The binder covers a largely helical face of CheC, a chemotaxis protein from Pseudomonadota, where exposed hydrophobic side chains lie among acidic ones. It is a 70-residue minibinder that rests its first helix along this surface, with a little help from its third. All structures and binding effects here are computed, and only experiments could confirm them.

Target sequence: MRSFSELEMDALTEAFNLSLGEAAATFSAIVREEIELSVPTIEILSRDGLTQRLESSQPAGASERLCRINQHFNAASGFQTDALLLFPEHGSLEIVRRMLGDDTPIQHITELEQDALAEIGNIIINSCMSSLANLFKTEMTGSLPRVQSRTVASLLDDKDASDVILVARIGMSMAAHNLSGFVLFIMDVPSIENFMAQVSRLFHLPEPGESPVL

Starting binder: SKPMSSAALGIARLLIIKTAKAQYPKYKDLSDKTSFNKVLKRVEEVLKEFGFELTDDLIAFARKTFNKLK

This is the structural model for those sequences.
């Protein structure tokens, strides 16, 4: 895989950033809380490198438990991505209860809370992916969302720790609850190359100084 | 019969979960059929307020949600 220029990395960041505005608005309207999404951080690293990055960003490190909502997407144009929405496990239950209007911490409805979390993930992840699909004029097919509890150490569940990936990482916070989490989009090398070709066409990334075609 | 977007379907399903959870206690002592029909009527009203039509797939989802509340 070739190195990407600063201009190419900026274009990648902008493509993901354009996908986030509608997702944040949708989430805030449904949760009835303000959320903040960060500017995306784009990195190309090993899977093991991503795990180490996530461990260093968490208060409990590798042992911290997160609620993971994930979907896998295939674009008709030929790239694939895994999308993950990650919250601290305890905080995710509080968010769901607030959204459902529940005044009591009733644990016996945990299955309904999991259904709600799955739909929250479905809304946010698919709003982002729909925006990307529109930008690239391609169709995307997504798996059903899965909700799982994972430690940071087991978050990626991969066999080959040395595989090179592109990761778009977006911080998410709800200051009223002192709650933070992440949205991750993960692509393998063939998908990175395909996706970059689409980003380059979208943003017209010729080399500097090239003359316009007629 | 045209499929909703995945995000729109997620919103409709979340509204069903929220509405059914709020309404079920009011009708839990009625027969299953009567309780469900009353909950479903409120679900339809809420979905219409958000611009959604109550499709057969959403009725099936509402039934599954209702059963989890019993």
């Amino acid at each position: 895989m070739r190195s990407f220029s600063e201009l190419e990395m900026d274009a990648l960041t902008e493509a993901f950033n354009l996908s986030l505005g509608e997702a944040a608005a949708t989430f805030s309207a449904i949760v009835r809380e303000e959320i903040e999404l960060s500017v995306p951080t784009i990195e190309i690293l090993s899977r093991d490198g991503l795990t180490q990055r996530l461990e260093s960003s968490q208060p409990a490190g590798a042992s911290e438990r997160l609620c993971r909502i994930n979907q896998h997407f295939n674009a008709a144009s030929g790239f694939q991505t895994d999308a993950l929405l990650l919250f601290p496990e305890h905080g995710s239950l509080e968010i769901v209860r607030r959204m459902l209007g529940d005044d009591t911490p009733i644990q016996h409805i945990t299955e309904l809370e999991q259904d709600a979390l799955a739909e929250i993930g479905n809304i946010i992840i698919n709003s982002c992916m729909s925006s990307l699909a529109n930008l690239f004029k391609t169709e995307m097919t997504g798996s059903l969302p899965r909700v799982q509890s994972r430690t940071v150490a087991s978050l990626l569940d991969d066999k080959d720790a040395s595989d090179v990936i592109l990761v778009a990482r977006i911080g998410m916070s709800m200051a009223a609850h002192n709650l933070s989490g992440f949205v991750l989009f993960i692509m393998d090398v063939p998908s990175i190359e395909n996706f970059m070709a689409q980003v380059s066409r979208l943003f017209h990334l010729p080399e500097p100084g090239e003359s316009p075609v007629l | 019969s045209k499929p909703m977007s995945s995000a729109a379907l997620g919103i409709a399903r979340l509204l069903i979960i929220k509405t059914a959870k709020a309404q079920y206690p009011k009708y839990k002592d009625l027969s299953d059929k009567t309780s469900f029909n009353k909950v479903l009527k409120r679900v339809e009203e809420v979905l219409k307020e958000f611009g959604f039509e109550l499709t057969d797939d959403l009725i099936a989802f509402a039934r599954k949600t209702f059963n989890k509340l019993k």

At the outset, binder S6 hydrogen-bonds to target N122, while I11, L14 and I17 supply hydrophobic contact. The binder's R13, K21 and K68 form salt bridges with the target's E119, D102 and E111/D115, respectively. Each variant is built on and compared with the baseline, the best design so far. Swaps always name binder residues.

## Variant 1: G10S

G10, in helix 1, only grazes target E119, N122 and I123. The G10S variant is predicted to outperform the starting design and becomes the baseline. Serine packs against all three and hydrogen-bonds to E119 and N122, so a small hydroxyl probably fills a polar gap that glycine leaves open.

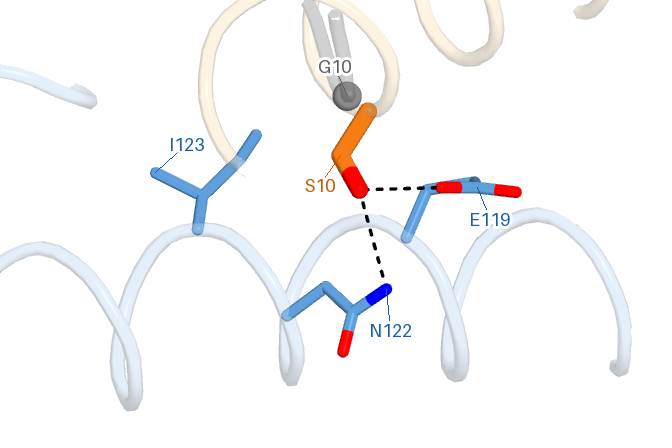
G10S beside target E119, N122 and I123, with the old side chain gray, the new one orange and target residues blue. In every panel, a dashed line is a polar contact in that particular model; the text counts only contacts that most of the models share.

## Variant 2: I11V

I11 rests on target I30 and I123. Following I11V, the complex shows essentially unchanged predicted binding, and the baseline stays. Valine keeps I123 but loses I30, which suggests that the longer reach contributes little.

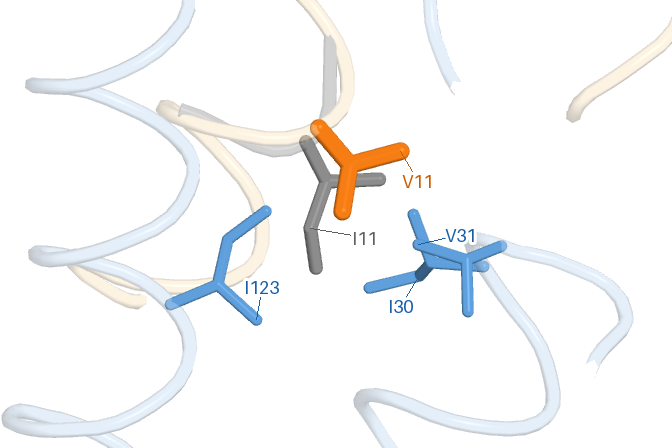
I11V with target I30, V31 and I123.

## Variant 3: K68H

K68, in helix 3, lies against target E111 and forms a salt bridge with D115. With K68H, the design is a looser predicted binder than the baseline. Histidine merely brushes E111 and L112. Shorter and mostly neutral, it probably serves this acidic patch poorly, even though binder K64 now pairs with D115.

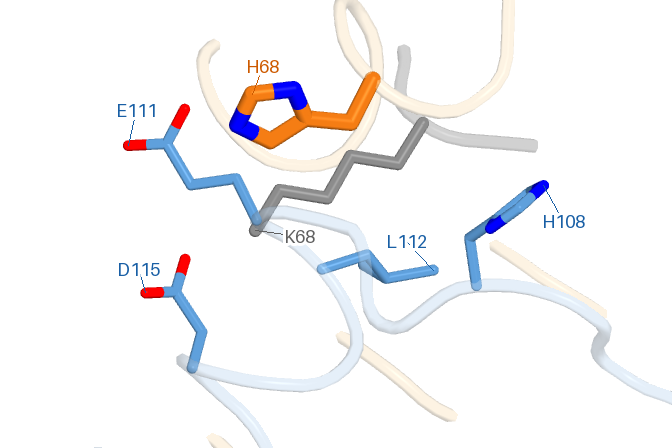
K68H with target H108, E111, L112 and D115.

## Variant 4: K18Y

K18, in helix 1, leans on target L100. The K18Y variant underperforms the baseline in predicted binding. Tyrosine contacts both M99 and L100, so the contacts alone do not explain the loss; a rigid ring may fit here less comfortably than a flexible chain.

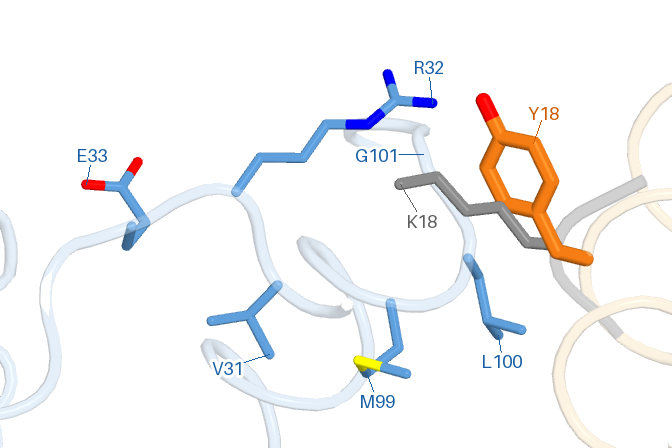
K18Y near target R32, E33, M99 and L100.

## Variant 5: K18S

The same lysine, with its L100 contact, now becomes serine. Following K18S, the modelled complex shows impaired binding. Serine hardly reaches M99 or L100. Taken with the tyrosine, this suggests that the position benefits from lysine's combination of length and flexibility, or perhaps its charge.

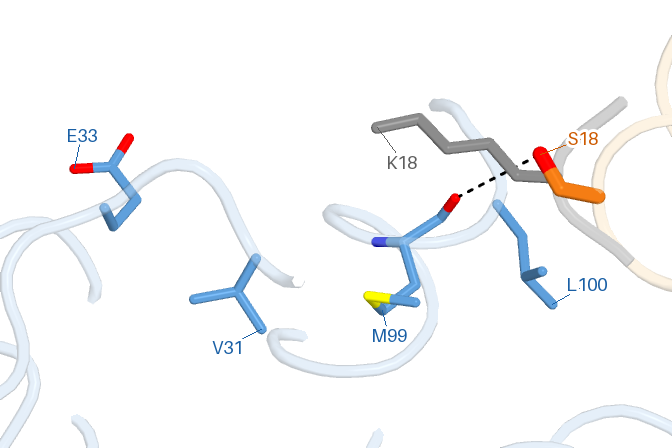
K18S near target V31, E33, M99 and L100.

## Variant 6: L14N

L14 sits midway along helix 1, against target A116 and I120. With L14N, the design is predicted to bind far more loosely than the baseline. No reliable pose emerges. Asparagine is close to leucine in size, but burying its amide against nonpolar residues is probably costly.

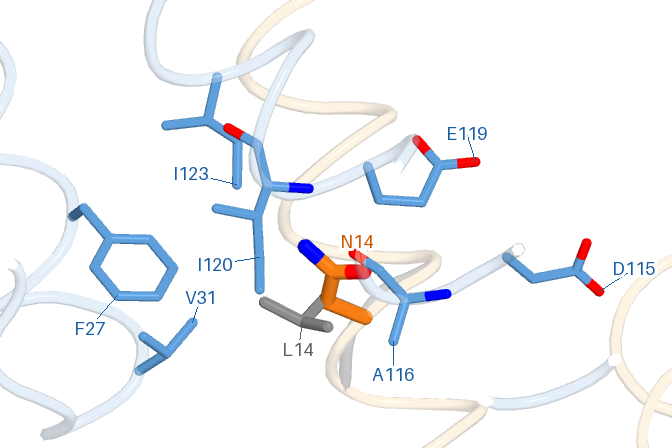
L14N laid onto the earlier design's pose, with target F27, A116, I120 and I123.

## Variant 7: L14M and F50M

Methionine replaces both L14, on target A116 and I120, and F50, a helix 2 residue with no consistent target contact. This variant's predicted binding falls short of the baseline's, and its placement is uncertain. Leucine's branched shape may matter, or losing F50 may disturb the binder's fold; the paired swaps leave the cause open.

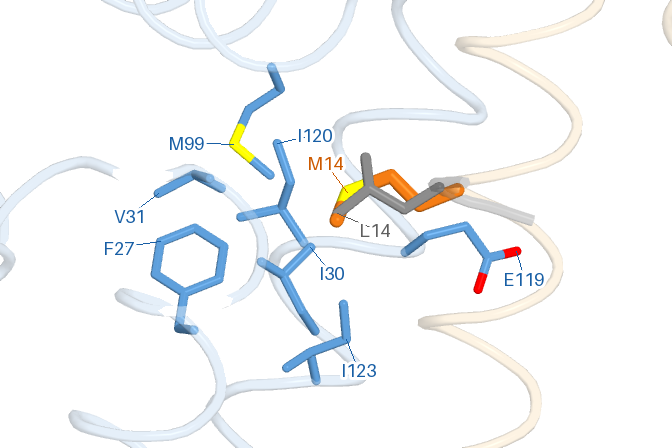
L14M with target F27, M99, I120 and I123.

## Variant 8: S6R and F61R

S6 lightly touches target N122 and N126, and F61, in helix 3, skims E119. Following S6R and F61R, predicted binding is impaired. R6 lies on N126 and hydrogen-bonds to the backbone of G142 and S143, while R61 finds no lasting partner. Those new bonds evidently do not offset some other cost, which could come from either swap.

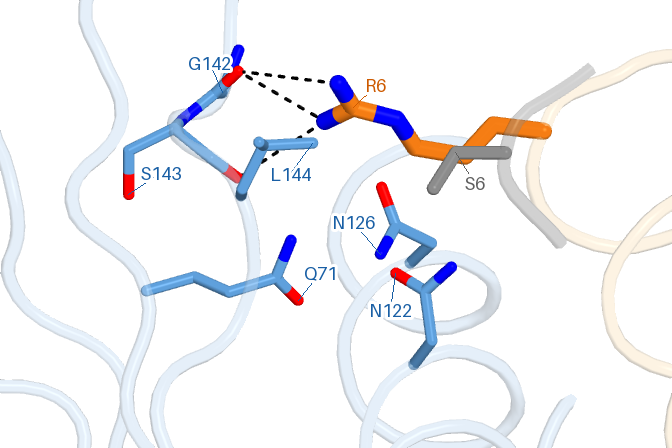
S6R with target N122, N126, G142 and S143.

## Variant 9: P3L and A7R

Near the start of helix 1, P3 has no regular target contact and A7 just grazes I123 and N126. With P3L and A7R, the design is a tighter predicted binder and becomes the baseline. L3 settles against target F73, M129, S130 and M140, while R7 packs on I123 and hydrogen-bonds to T26 and S127. The likely benefit is a longer interface, with leucine covering a mostly hydrophobic patch and arginine reaching polar partners, though their shares cannot be separated.

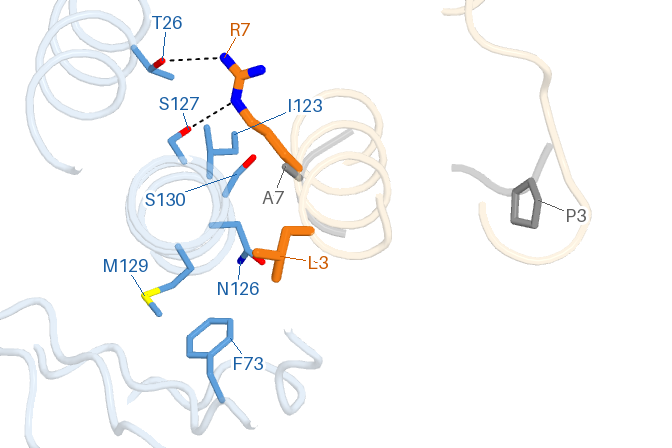
A7R and P3L with target T26, F73, I123, S127 and M129.

## Variant 10: S10L

S10 hydrogen-bonds to target E119 and N122 and nestles against I123. The S10L variant is predicted to underperform the baseline by a wide margin. It has no dependable pose. Leucine cannot make those bonds and is probably too bulky for a spot where glycine fits and serine does better.

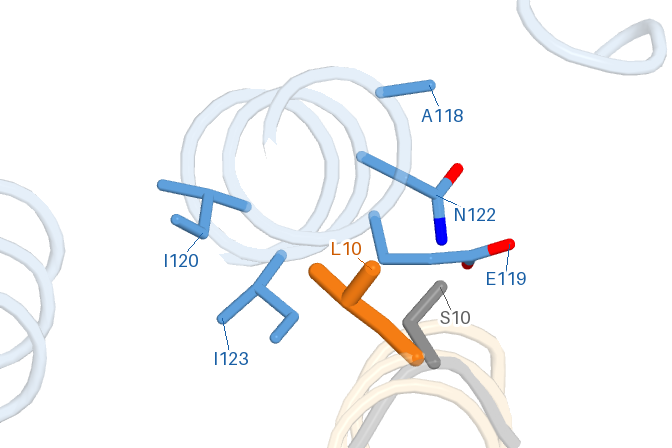
S10L laid onto the earlier design's pose, with target E119, N122 and I123.

## Variant 11: K2L, S6T, L14S and I17L

K2 skims target M140 and T141, and S6 hydrogen-bonds to N122. L14 covers M99, A116, E119 and I120, while I17 covers L100, L112, D115 and A116. Following these four swaps, predicted binding is severely impaired, and the binder cannot be placed with confidence. L14S is the natural suspect, given the asparagine result, but the other swaps may contribute.

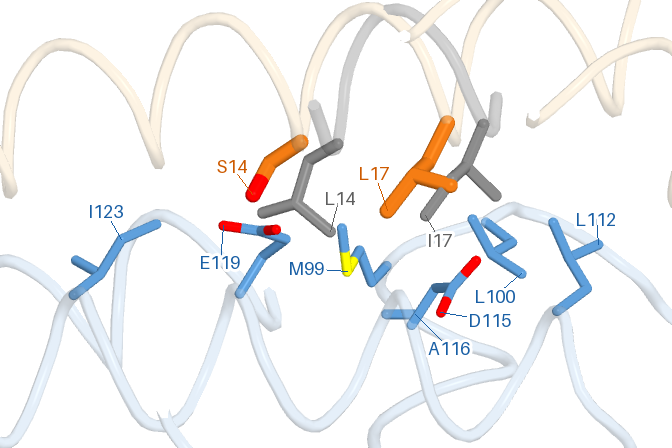
I17L and L14S with target M99, L100, L112 and A116.

## Variant 12: M4K, I11V, K64E and N67E

M4 brushes target S130 and I11 rests on I123; K64 and N67, in helix 3, make no persistent target contact. With all four swaps, the design is predicted to bind more tightly and becomes the baseline. V11 retains I123, and K4, E64 and E67 stay clear of the target. Elsewhere, binder R7 gains packing on S127, and K21 gains L100 but loses a salt bridge to E113. These shifts offer no clear explanation, and I11V was neutral alone, so the effect may be indirect.

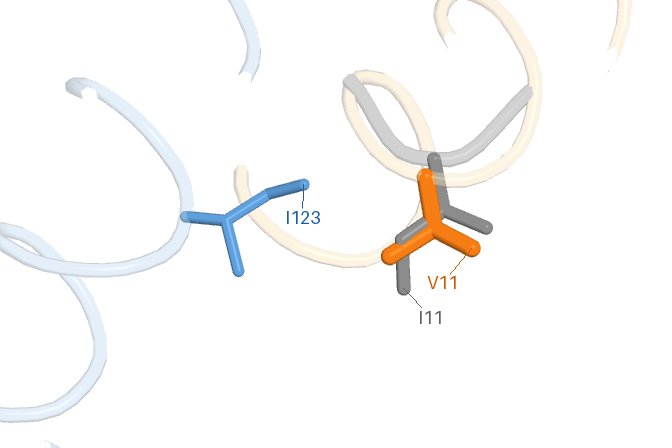
I11V beside target I123.

## Variant 13: K68Y

K68 now lies along target E111 and forms salt bridges with both E111 and D115. The K68Y variant's predicted binding falls far below the baseline's. Tyrosine still touches E111, but the salt bridges are gone, binder L69 loses L112, and binder E64 sits close to the like-charged D115. As with histidine, the missing positive charge is the likely problem, perhaps aggravated now that position 64 is acidic.

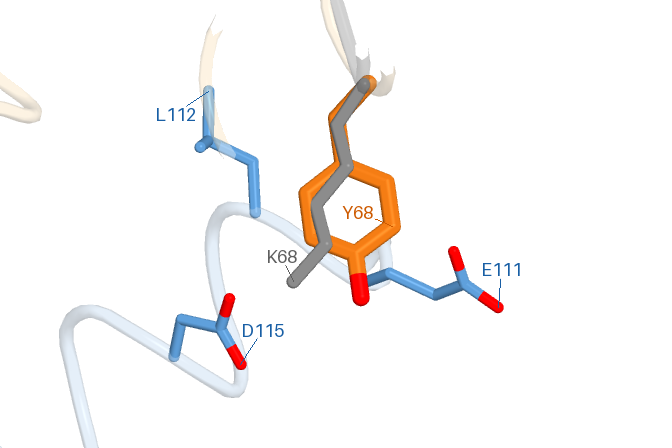
K68Y with target E111, L112 and D115.

## Variant 14: S1H

S1, in the N-terminal loop, has no stable target contact. Following S1H, the complex shows weaker predicted binding. Histidine finds no partner either, but binder R7 loses I123 and K68 loses its salt bridge to E111. How the terminus would cause these changes is unclear.

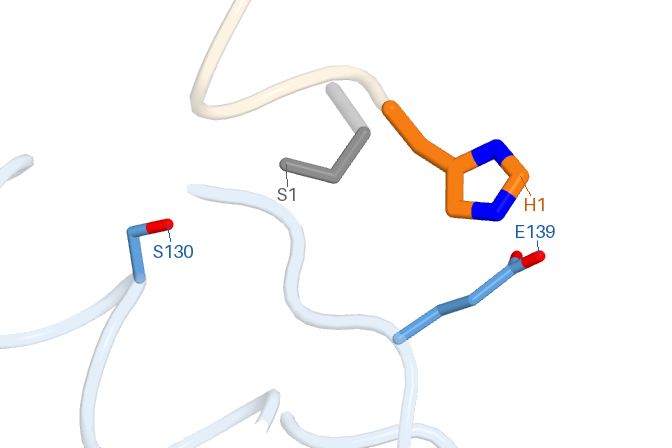
S1H with target S130 and E139.

## Variant 15: K2Y, L3F, R7Y and F61Y

K2 grazes target M140 and T141, and L3 occupies the patch around F73. R7 forms a salt bridge with E22, hydrogen-bonds to S127 and touches I123 and N126; F61 has no steady partner. With these four swaps, the design is a much looser predicted binder. Y2 spreads over A133 and K137 through E139 and makes a backbone hydrogen bond with M140, F3 adds N126 and A133, and Y61 skims D115 and E119. Y7 packs on T26, I123 and N126 but lacks arginine's polar bonds. That loss, or crowding by the rings, may outweigh the added contact.

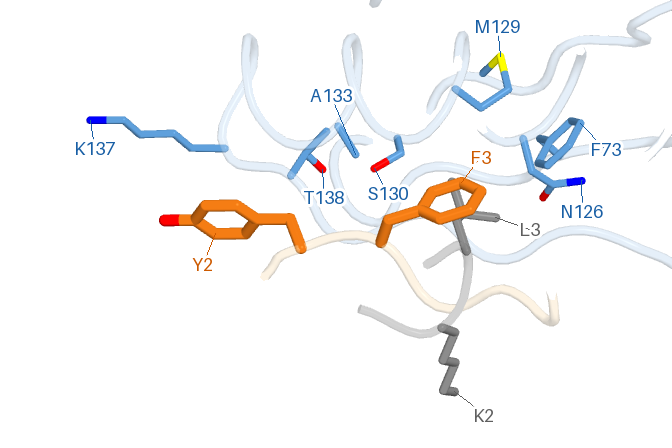
L3F and K2Y, with the old binder laid onto the new pose, near target F73, M129, A133 and K137.

## Variant 16: S5E

S5, early in helix 1, makes no sustained target contact. The S5E variant outperforms the baseline in predicted binding and replaces it. Glutamate also stays off the target, although binder K21 regains its E113 salt bridge and K68 picks up L112. An acidic residue near a helix's N-terminus can stabilize it, a plausible explanation that the contacts cannot confirm.

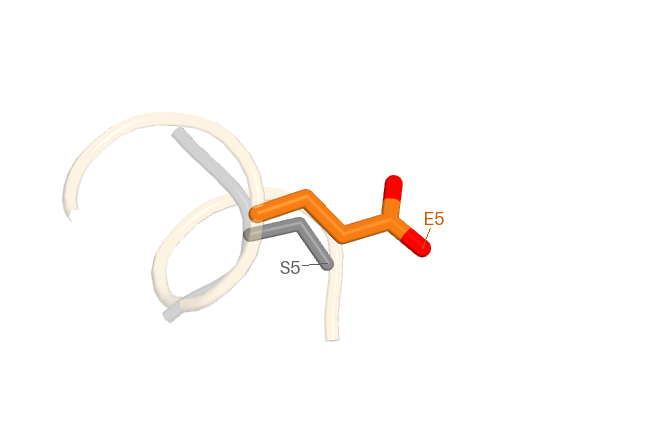
S5E, with no target residue close enough to be drawn.

## Variant 17: K21L

K21, in helix 1, forms salt bridges with target D102 and E113. Following K21L, predicted binding is about the same, so the baseline stays. Leucine packs against L100, T104, H108 and L112, while binder I17 loses L100 and K68 loses E111. The new packing seems roughly to balance the lost interactions.

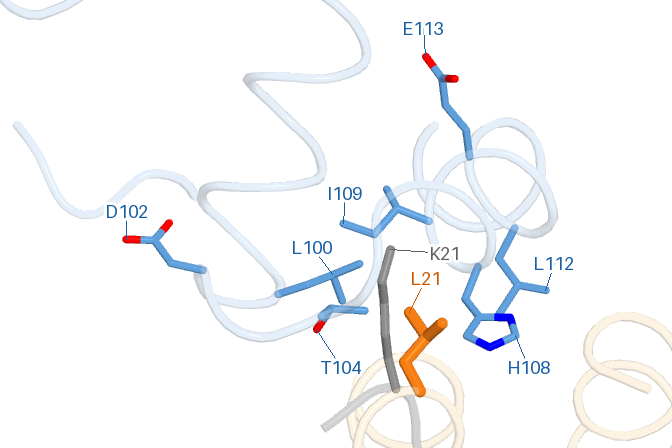
K21L with target L100, D102, T104, H108, L112 and E113.

## The best design and what CheC favors

The best design is variant 16, carrying P3L, M4K, S5E, A7R, G10S, I11V, K64E and N67E. It is predicted to bind far better than the start, with a confidently modelled interface.

Final binder: SKLKESRALSVARLLIIKTAKAQYPKYKDLSDKTSFNKVLKRVEEVLKEFGFELTDDLIAFARETFEKLK

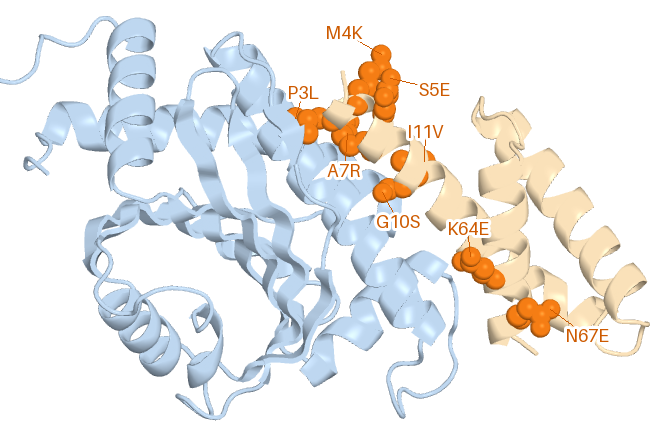
The final complex, with the target pale blue, the binder pale orange and side chains that differ from the start as orange spheres.

The predictions favor a helix with a hydrophobic center: binder L14 on target M99, A116 and I120, I17 on L100 and L112, and valine or isoleucine at 11 on I123. Binder position 10 needs a small side chain, preferably serine for bonding to E119 and N122, with S6 bonding nearby. Leucine at 3, against F73, M129 and M140, and arginine at 7, reaching E22 and S127, are favored as a pair.

The target's acidic residues call for positive partners, most clearly binder K68 opposite E111 and D115; R13 also pairs with E119, though it is never varied. Lysine is preferred at 18, whereas 21 accepts lysine or leucine. The predictions argue against polar residues at 14, bulk at 10, removing the charge at 68, and loading the start of helix 1 with aromatic rings simply to add contact.